# Mutating a nanobody against a DUF3168 domain-containing protein

A glutamate on a helix of the target, a DUF3168 domain-containing protein, lay at the centre of the site, ringed by polar side chains of the starting nanobody. All structures and outcomes here were computed, and none was tested experimentally.

Target sequence: MARKGLTQIELEMYAALEELMGNTIKGTFYPSEVRPLEATTEDAVLTVSNATADQIQEGRARLNIYVPDINNGGESLVPDKGRLAELEAITDTVVEKLNEADTAYTFDLFQATATIAVPGKSEHFVNIGIHFKLATFSN

Starting nanobody: EVQLVESGGGVVQPGGSLRLSCVASRIGYRINFAAWYRQTPGNQRDWLATIYSGGNTSYADSVKGRFTVSRDNAKNTVYLQMNSLRPEDTALYYCRDSKNDYWGQGTLVTVSS

Residues are numbered sequentially along each chain, not by an antibody scheme. The glutamate was target Glu86, with Gly82, Arg83, Ala89 and Ile90 nearby, and a second stretch of the site ran from Leu20 to Lys26. Each step mutated the template, meaning the best nanobody design up to that point.

1. The combination p.Ser53Phe + p.Ser58Gly + p.Ser98Ala, spanning CDR2 and CDR3, was predicted to weaken binding greatly. In the template, Ser53 had grazed target Asn23, Ser58 had rested on Ala89, and Ser98 had hydrogen-bonded to Glu86. The variant could not be placed reliably on the target. Losing the hydroxyl beside Glu86 was one plausible cause, but the three mutations could not be separated.

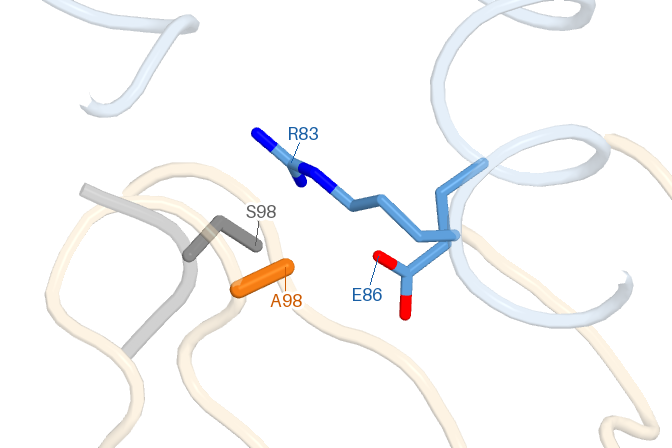
Binder p.Ser98Ala beside target Arg83 and Glu86, with the old side chain in gray, the new one in orange and target residues in blue. Dashes in these pictures mark polar contacts in a single prediction; the discussion ignores those that don't recur across predictions.

2. For p.Tyr52Arg + p.Ser98Gly, the predicted effect was strongly negative. Binder Tyr52, in CDR2, had lain against target Ile90, while Ser98 had bonded to Glu86. No dependable complex emerged. A charge beside the nonpolar Ile90 may have been costly, as may a glycine that offered flexibility in place of a hydroxyl.

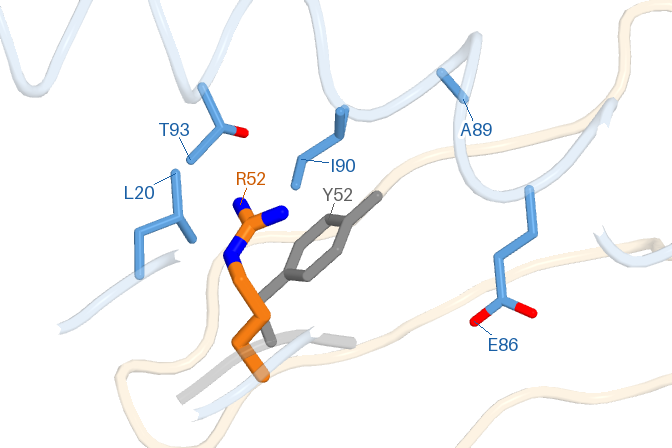
Binder p.Tyr52Arg, overlaid on the template's pose, with target Leu20, Glu86, Ala89, Ile90 and Thr93.

3. The CDR3 mutation p.Arg96Lys was predicted to weaken binding. Binder Arg96 had formed a salt bridge with target Glu86 while sitting near the like-charged Arg83. Lysine kept the charge, so shape or reach presumably mattered in this template, although the variant's placement was too uncertain to show how.

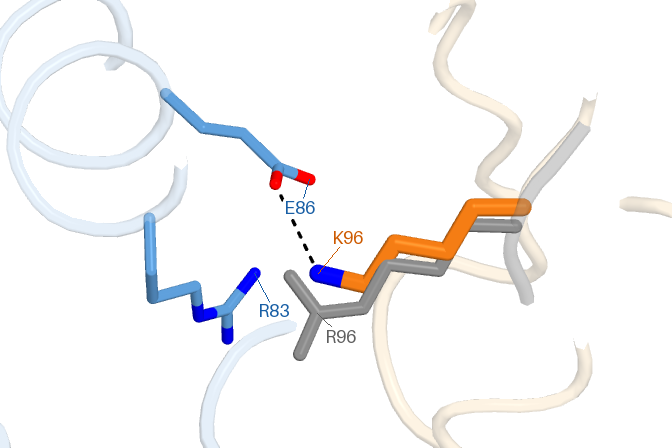
Binder p.Arg96Lys with target Arg83 and Glu86.

4. Also in CDR3, p.Asp101Ile had a large negative predicted effect. Binder Asp101 had leaned against target Lys26 and formed a salt bridge with it, whereas the variant found no credible binding position. Isoleucine offered a hydrocarbon surface but no counter-charge, which suggested that the ion pair was important.

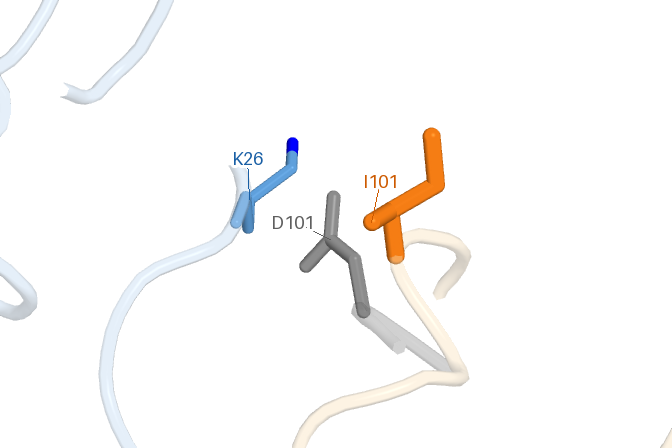
Binder p.Asp101Ile, overlaid on the template's pose, with target Lys26.

5. In CDR2, p.Ser53Gly was predicted to strengthen binding, and this variant became the template. The serine had only brushed target Asn23, and the glycine made no lasting contact. Elsewhere, binder Phe33 gained packing against target Leu20. The loop may have settled differently, but the contacts at position 53 did not explain the gain.

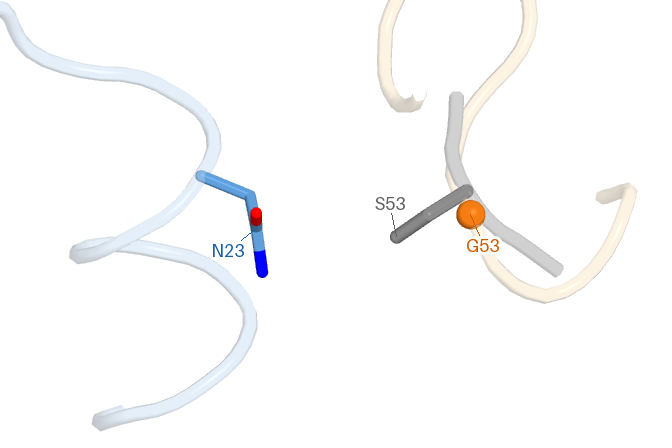
Binder p.Ser53Gly with target Asn23.

6. With p.Asn32Lys + p.Thr50Asn + p.Tyr52Leu, in CDR1 and CDR2, binding was predicted to weaken sharply. The template's Asn32 had hydrogen-bonded to target Asn23, Thr50 had just reached Glu86, and Tyr52 had covered Ile90. The mutations thus touched both stretches of the site at once. Without a trustworthy model of the new complex, none could be singled out.

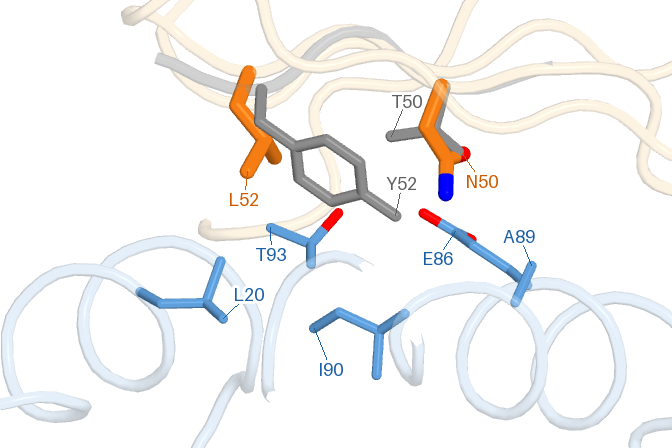
Binder p.Thr50Asn + p.Tyr52Leu, overlaid on the template's pose, with target Leu20, Glu86, Ala89, Ile90 and Thr93.

7. The predicted effect of p.Thr50Asn + p.Tyr52Leu + p.Arg96Lys was strongly positive, and all three entered the template. Where threonine had made marginal contact, binder Asn50 pressed against target Glu86 and hydrogen-bonded to its backbone. Leu52 met target Thr93 instead of Ile90. Lys96 kept the salt bridge to Glu86 and stayed near target Arg83, but lacked the arginine's close approach to target Lys26 in the preceding template. Binder Ala35, Asn56 and Ser58 gained packing on Glu86, Thr93 and Ala89, respectively. Meanwhile, binder Phe33 left Leu20 and Asn23, and framework Gln44 lost its bond to the backbone of target Pro79. A closer fit around Glu86 and less charge repulsion may have helped. Each mutation had appeared in a poorer variant in step 3 or 6, so their value seemed to depend on their neighbours.

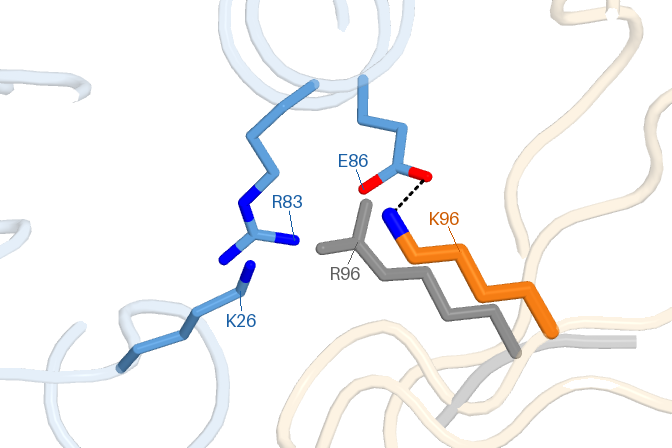
Binder p.Arg96Lys with target Lys26, Arg83 and Glu86.

8. Together, p.Phe33Tyr + p.Lys96Ile + p.Ser98Gln were predicted to weaken binding severely. Binder Phe33, in CDR1, had rested on target Thr24, and Lys96 had paired with Glu86. Ser98 had bonded to Glu86 and, through its own backbone, to Arg83. The variant's position was unresolved. Removing the glutamate's charged partner was a likely contributor, though the larger side chains at 33 and 98 could also have interfered.

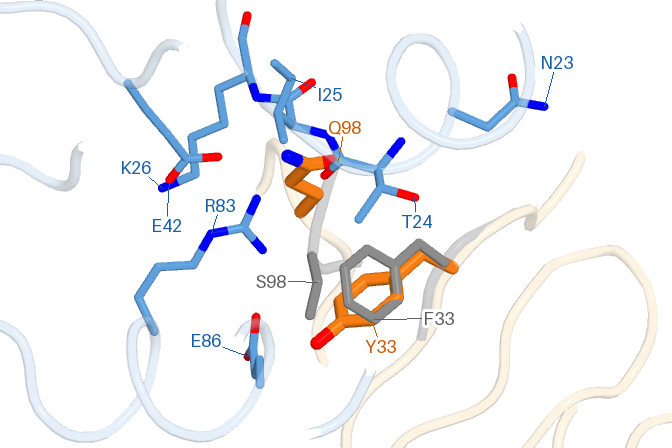
Binder p.Phe33Tyr + p.Ser98Gln, overlaid on the template's pose, with target Asn23 to Lys26, Glu42, Arg83 and Glu86.

9. The pair p.Phe33Val + p.Asp101Asn gave a large negative predicted effect. The template had used Phe33 to contact target Thr24 and Asp101 to pair with Lys26, and no reliable arrangement was found without them. Asparagine roughly preserved the aspartate's shape but removed its charge, consistent with step 4. The shorter valine may also have failed to reach Thr24.

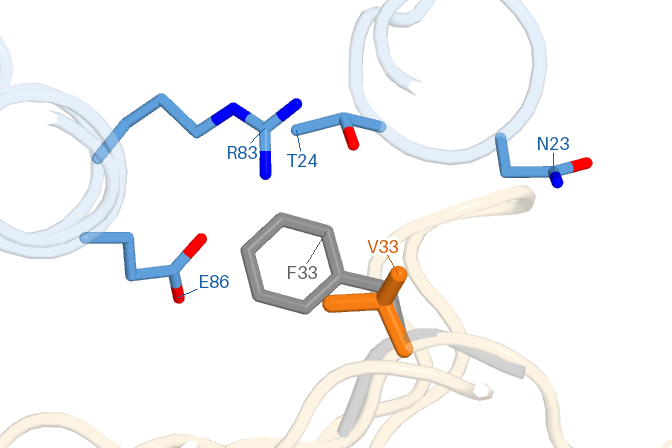
Binder p.Phe33Val, overlaid on the template's pose, with target Asn23, Thr24, Arg83 and Glu86.

10. Introducing p.Phe33Asp + p.Ser98Asn + p.Lys99Tyr was predicted to weaken binding by a wide margin. Binder Lys99, in CDR3, had lain along target Ile25 and hydrogen-bonded to the backbone of Gly22 and Ile25. Phe33 had touched Thr24, and Ser98 had engaged Arg83 and Glu86. The new contacts could not be determined. An aspartate near Glu86 might have been repelled, and tyrosine might have been a poor substitute for lysine's flexible hydrogen-bond donor.

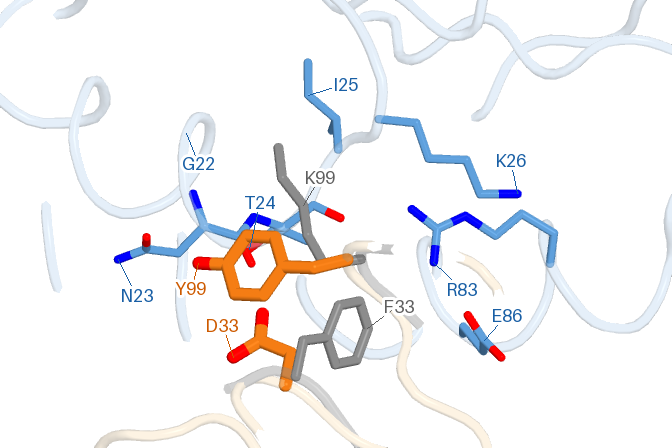
Binder p.Phe33Asp + p.Lys99Tyr, overlaid on the template's pose, with target Gly22 to Lys26, Arg83 and Glu86.

11. For p.Asn56Gln + p.Ser98Arg, the predicted effect was heavily negative. Binder Asn56, in CDR2, had contacted target Thr93 and hydrogen-bonded to Glu96, while Ser98 had bonded to Arg83 and Glu86. The variant yielded no convincing complex. Arginine may have been too bulky for the serine's place and repelled by Arg83, but the longer amide at 56 could not be ruled out.

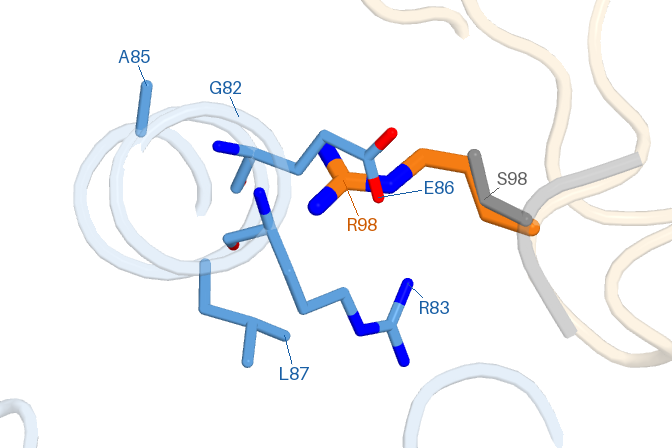
Binder p.Ser98Arg, overlaid on the template's pose, with target Gly82, Arg83, Ala85, Glu86 and Leu87.

12. The mutations p.Asn32Lys + p.Gly53Ile were predicted to strengthen binding and were carried forward. Binder Lys32 lay against target Asn23, as the asparagine had, and Ile53 added packing on that residue where glycine had offered none. Binder Phe33 gained contact with Glu86, while Leu52 lost Thr93. Fuller coverage of Asn23 was a reasonable explanation, though neither mutation was tested alone.

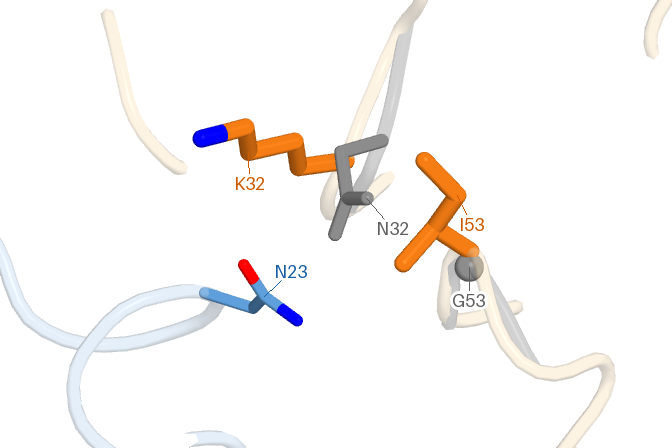
Binder p.Asn32Lys + p.Gly53Ile with target Asn23.

13. The CDR2 mutation p.Leu52Ile had a strongly negative predicted effect. Binder Leu52 had rested on target Thr24, whereas Ile52 met Glu86, Ala89 and Ile90, and the whole nanobody shifted. Binder Gln44 gained contact with target Asn72, and Trp47 and Asn50 with Gly82. In exchange, binder Lys32 left Asn23, Ala35 left Glu86, and Tyr37 lost its bond to the Gly82 backbone. Isoleucine's branch, closer to the main chain, may have forced a poorer overall fit.

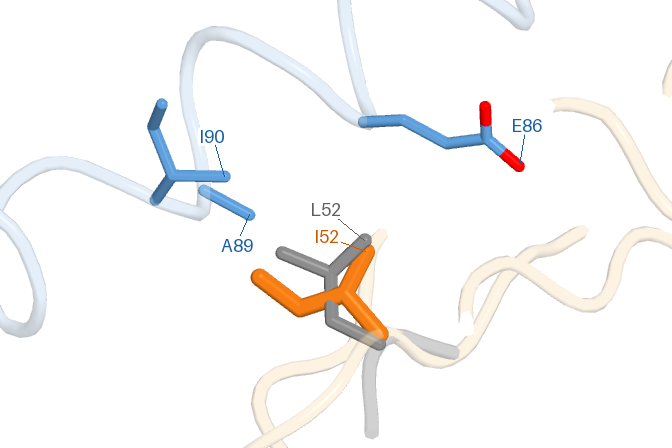
Binder p.Leu52Ile, with the template overlaid on the variant's pose, beside target Glu86, Ala89 and Ile90.

14. At the same position, p.Leu52Arg was predicted to weaken binding greatly. The leucine had contacted target Thr24, but the arginine variant had no well-defined placement. A long, charged side chain probably suited this partly nonpolar surface poorly, although step 13 had indicated that being nonpolar was not enough.

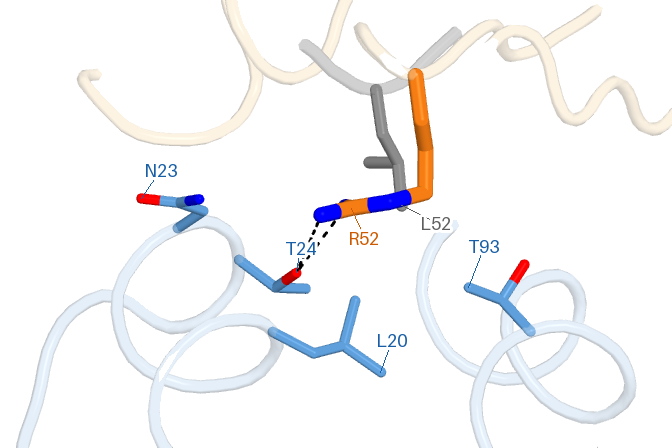
Binder p.Leu52Arg with target Leu20, Asn23, Thr24 and Thr93.

15. In CDR3, the predicted effect of p.Lys99Gln was negative. Binder Gln99 kept the lysine's hydrogen bonds to the backbone of target Gly22 and Ile25 and added contact with Asn23, so the contacts alone did not explain the loss. A charged amine may have been a better partner for backbone carbonyls than a neutral amide.

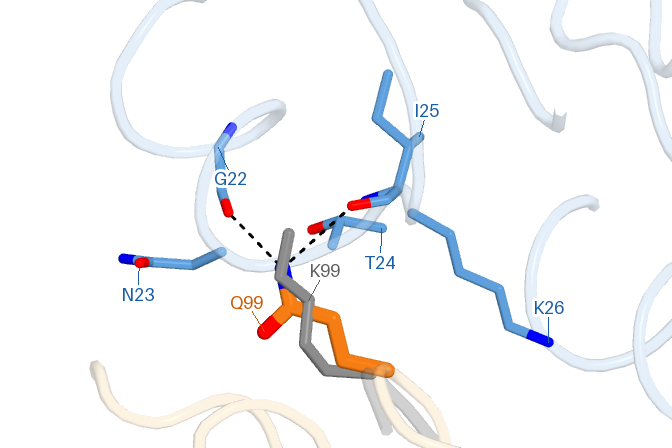
Binder p.Lys99Gln with target Gly22 to Lys26.

16. With p.Phe33Leu + p.Asn50Tyr + p.Lys99Leu, binding was predicted to weaken steeply. The template's Phe33 had touched target Thr24 and Glu86, Asn50 had bonded to the Glu86 backbone, and Lys99 to that of Gly22 and Ile25. The variant could not be positioned with confidence. Leucine had no side-chain donor to replace the lysine's, and tyrosine may have crowded Glu86, but each mutation's share was unknown.

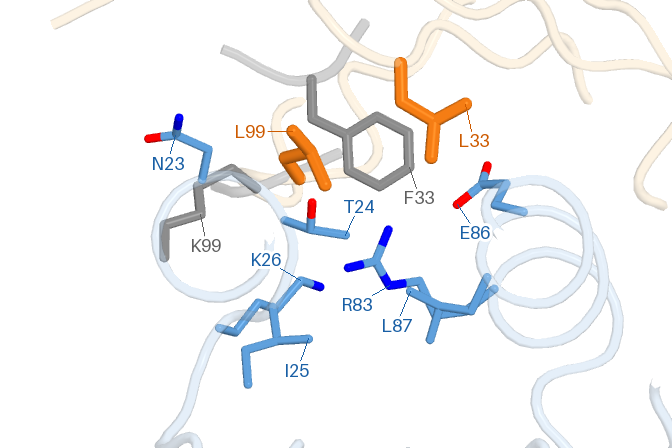
Binder p.Phe33Leu + p.Lys99Leu, overlaid on the template's pose, with target Asn23 to Lys26, Arg83, Glu86 and Leu87.

The best design came from step 12. It carried p.Asn32Lys + p.Thr50Asn + p.Tyr52Leu + p.Ser53Ile + p.Arg96Lys, which together were predicted to strengthen binding greatly over the start.

Final nanobody: EVQLVESGGGVVQPGGSLRLSCVASRIGYRIKFAAWYRQTPGNQRDWLANILIGGNTSYADSVKGRFTVSRDNAKNTVYLQMNSLRPEDTALYYCKDSKNDYWGQGTLVTVSS

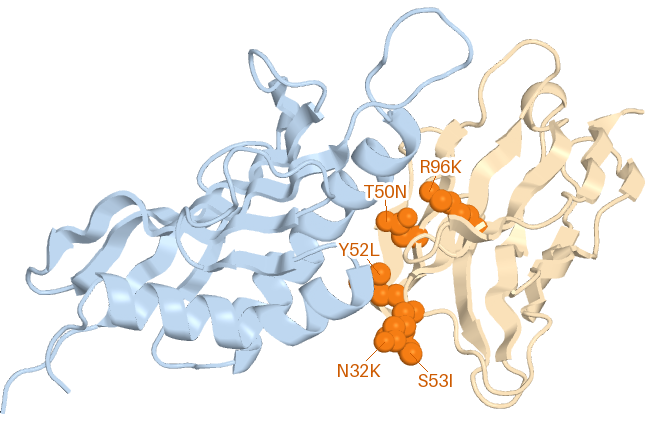
The final complex, with the target in pale blue, the binder in pale orange and side chains that differ from the start as orange spheres.

The predictions favored a binder that enclosed target Glu86, with a positive charge at 96, hydrogen bonds from Tyr37, Asn50 and Ser98, and packing from Phe33, Ala35 and Trp47. Lysine at 96 was favored only alongside Asn50 and Leu52. Farther along, the binder's small polar Ser58 and Asn56 bonded to the Ala89 backbone and to Glu96. Facing target Gly22 to Lys26, the predictions favored an acid at 101, lysine at 99 and leucine at 52, with Lys32 and Ile53 covering Asn23.

They argued against removing the charge at 99 or 101 and against isoleucine or arginine at 52. Every variant that replaced binder Phe33 or Ser98 also fared far worse, though always with other mutations present, so keeping that ring and that small hydroxyl was the cautious reading.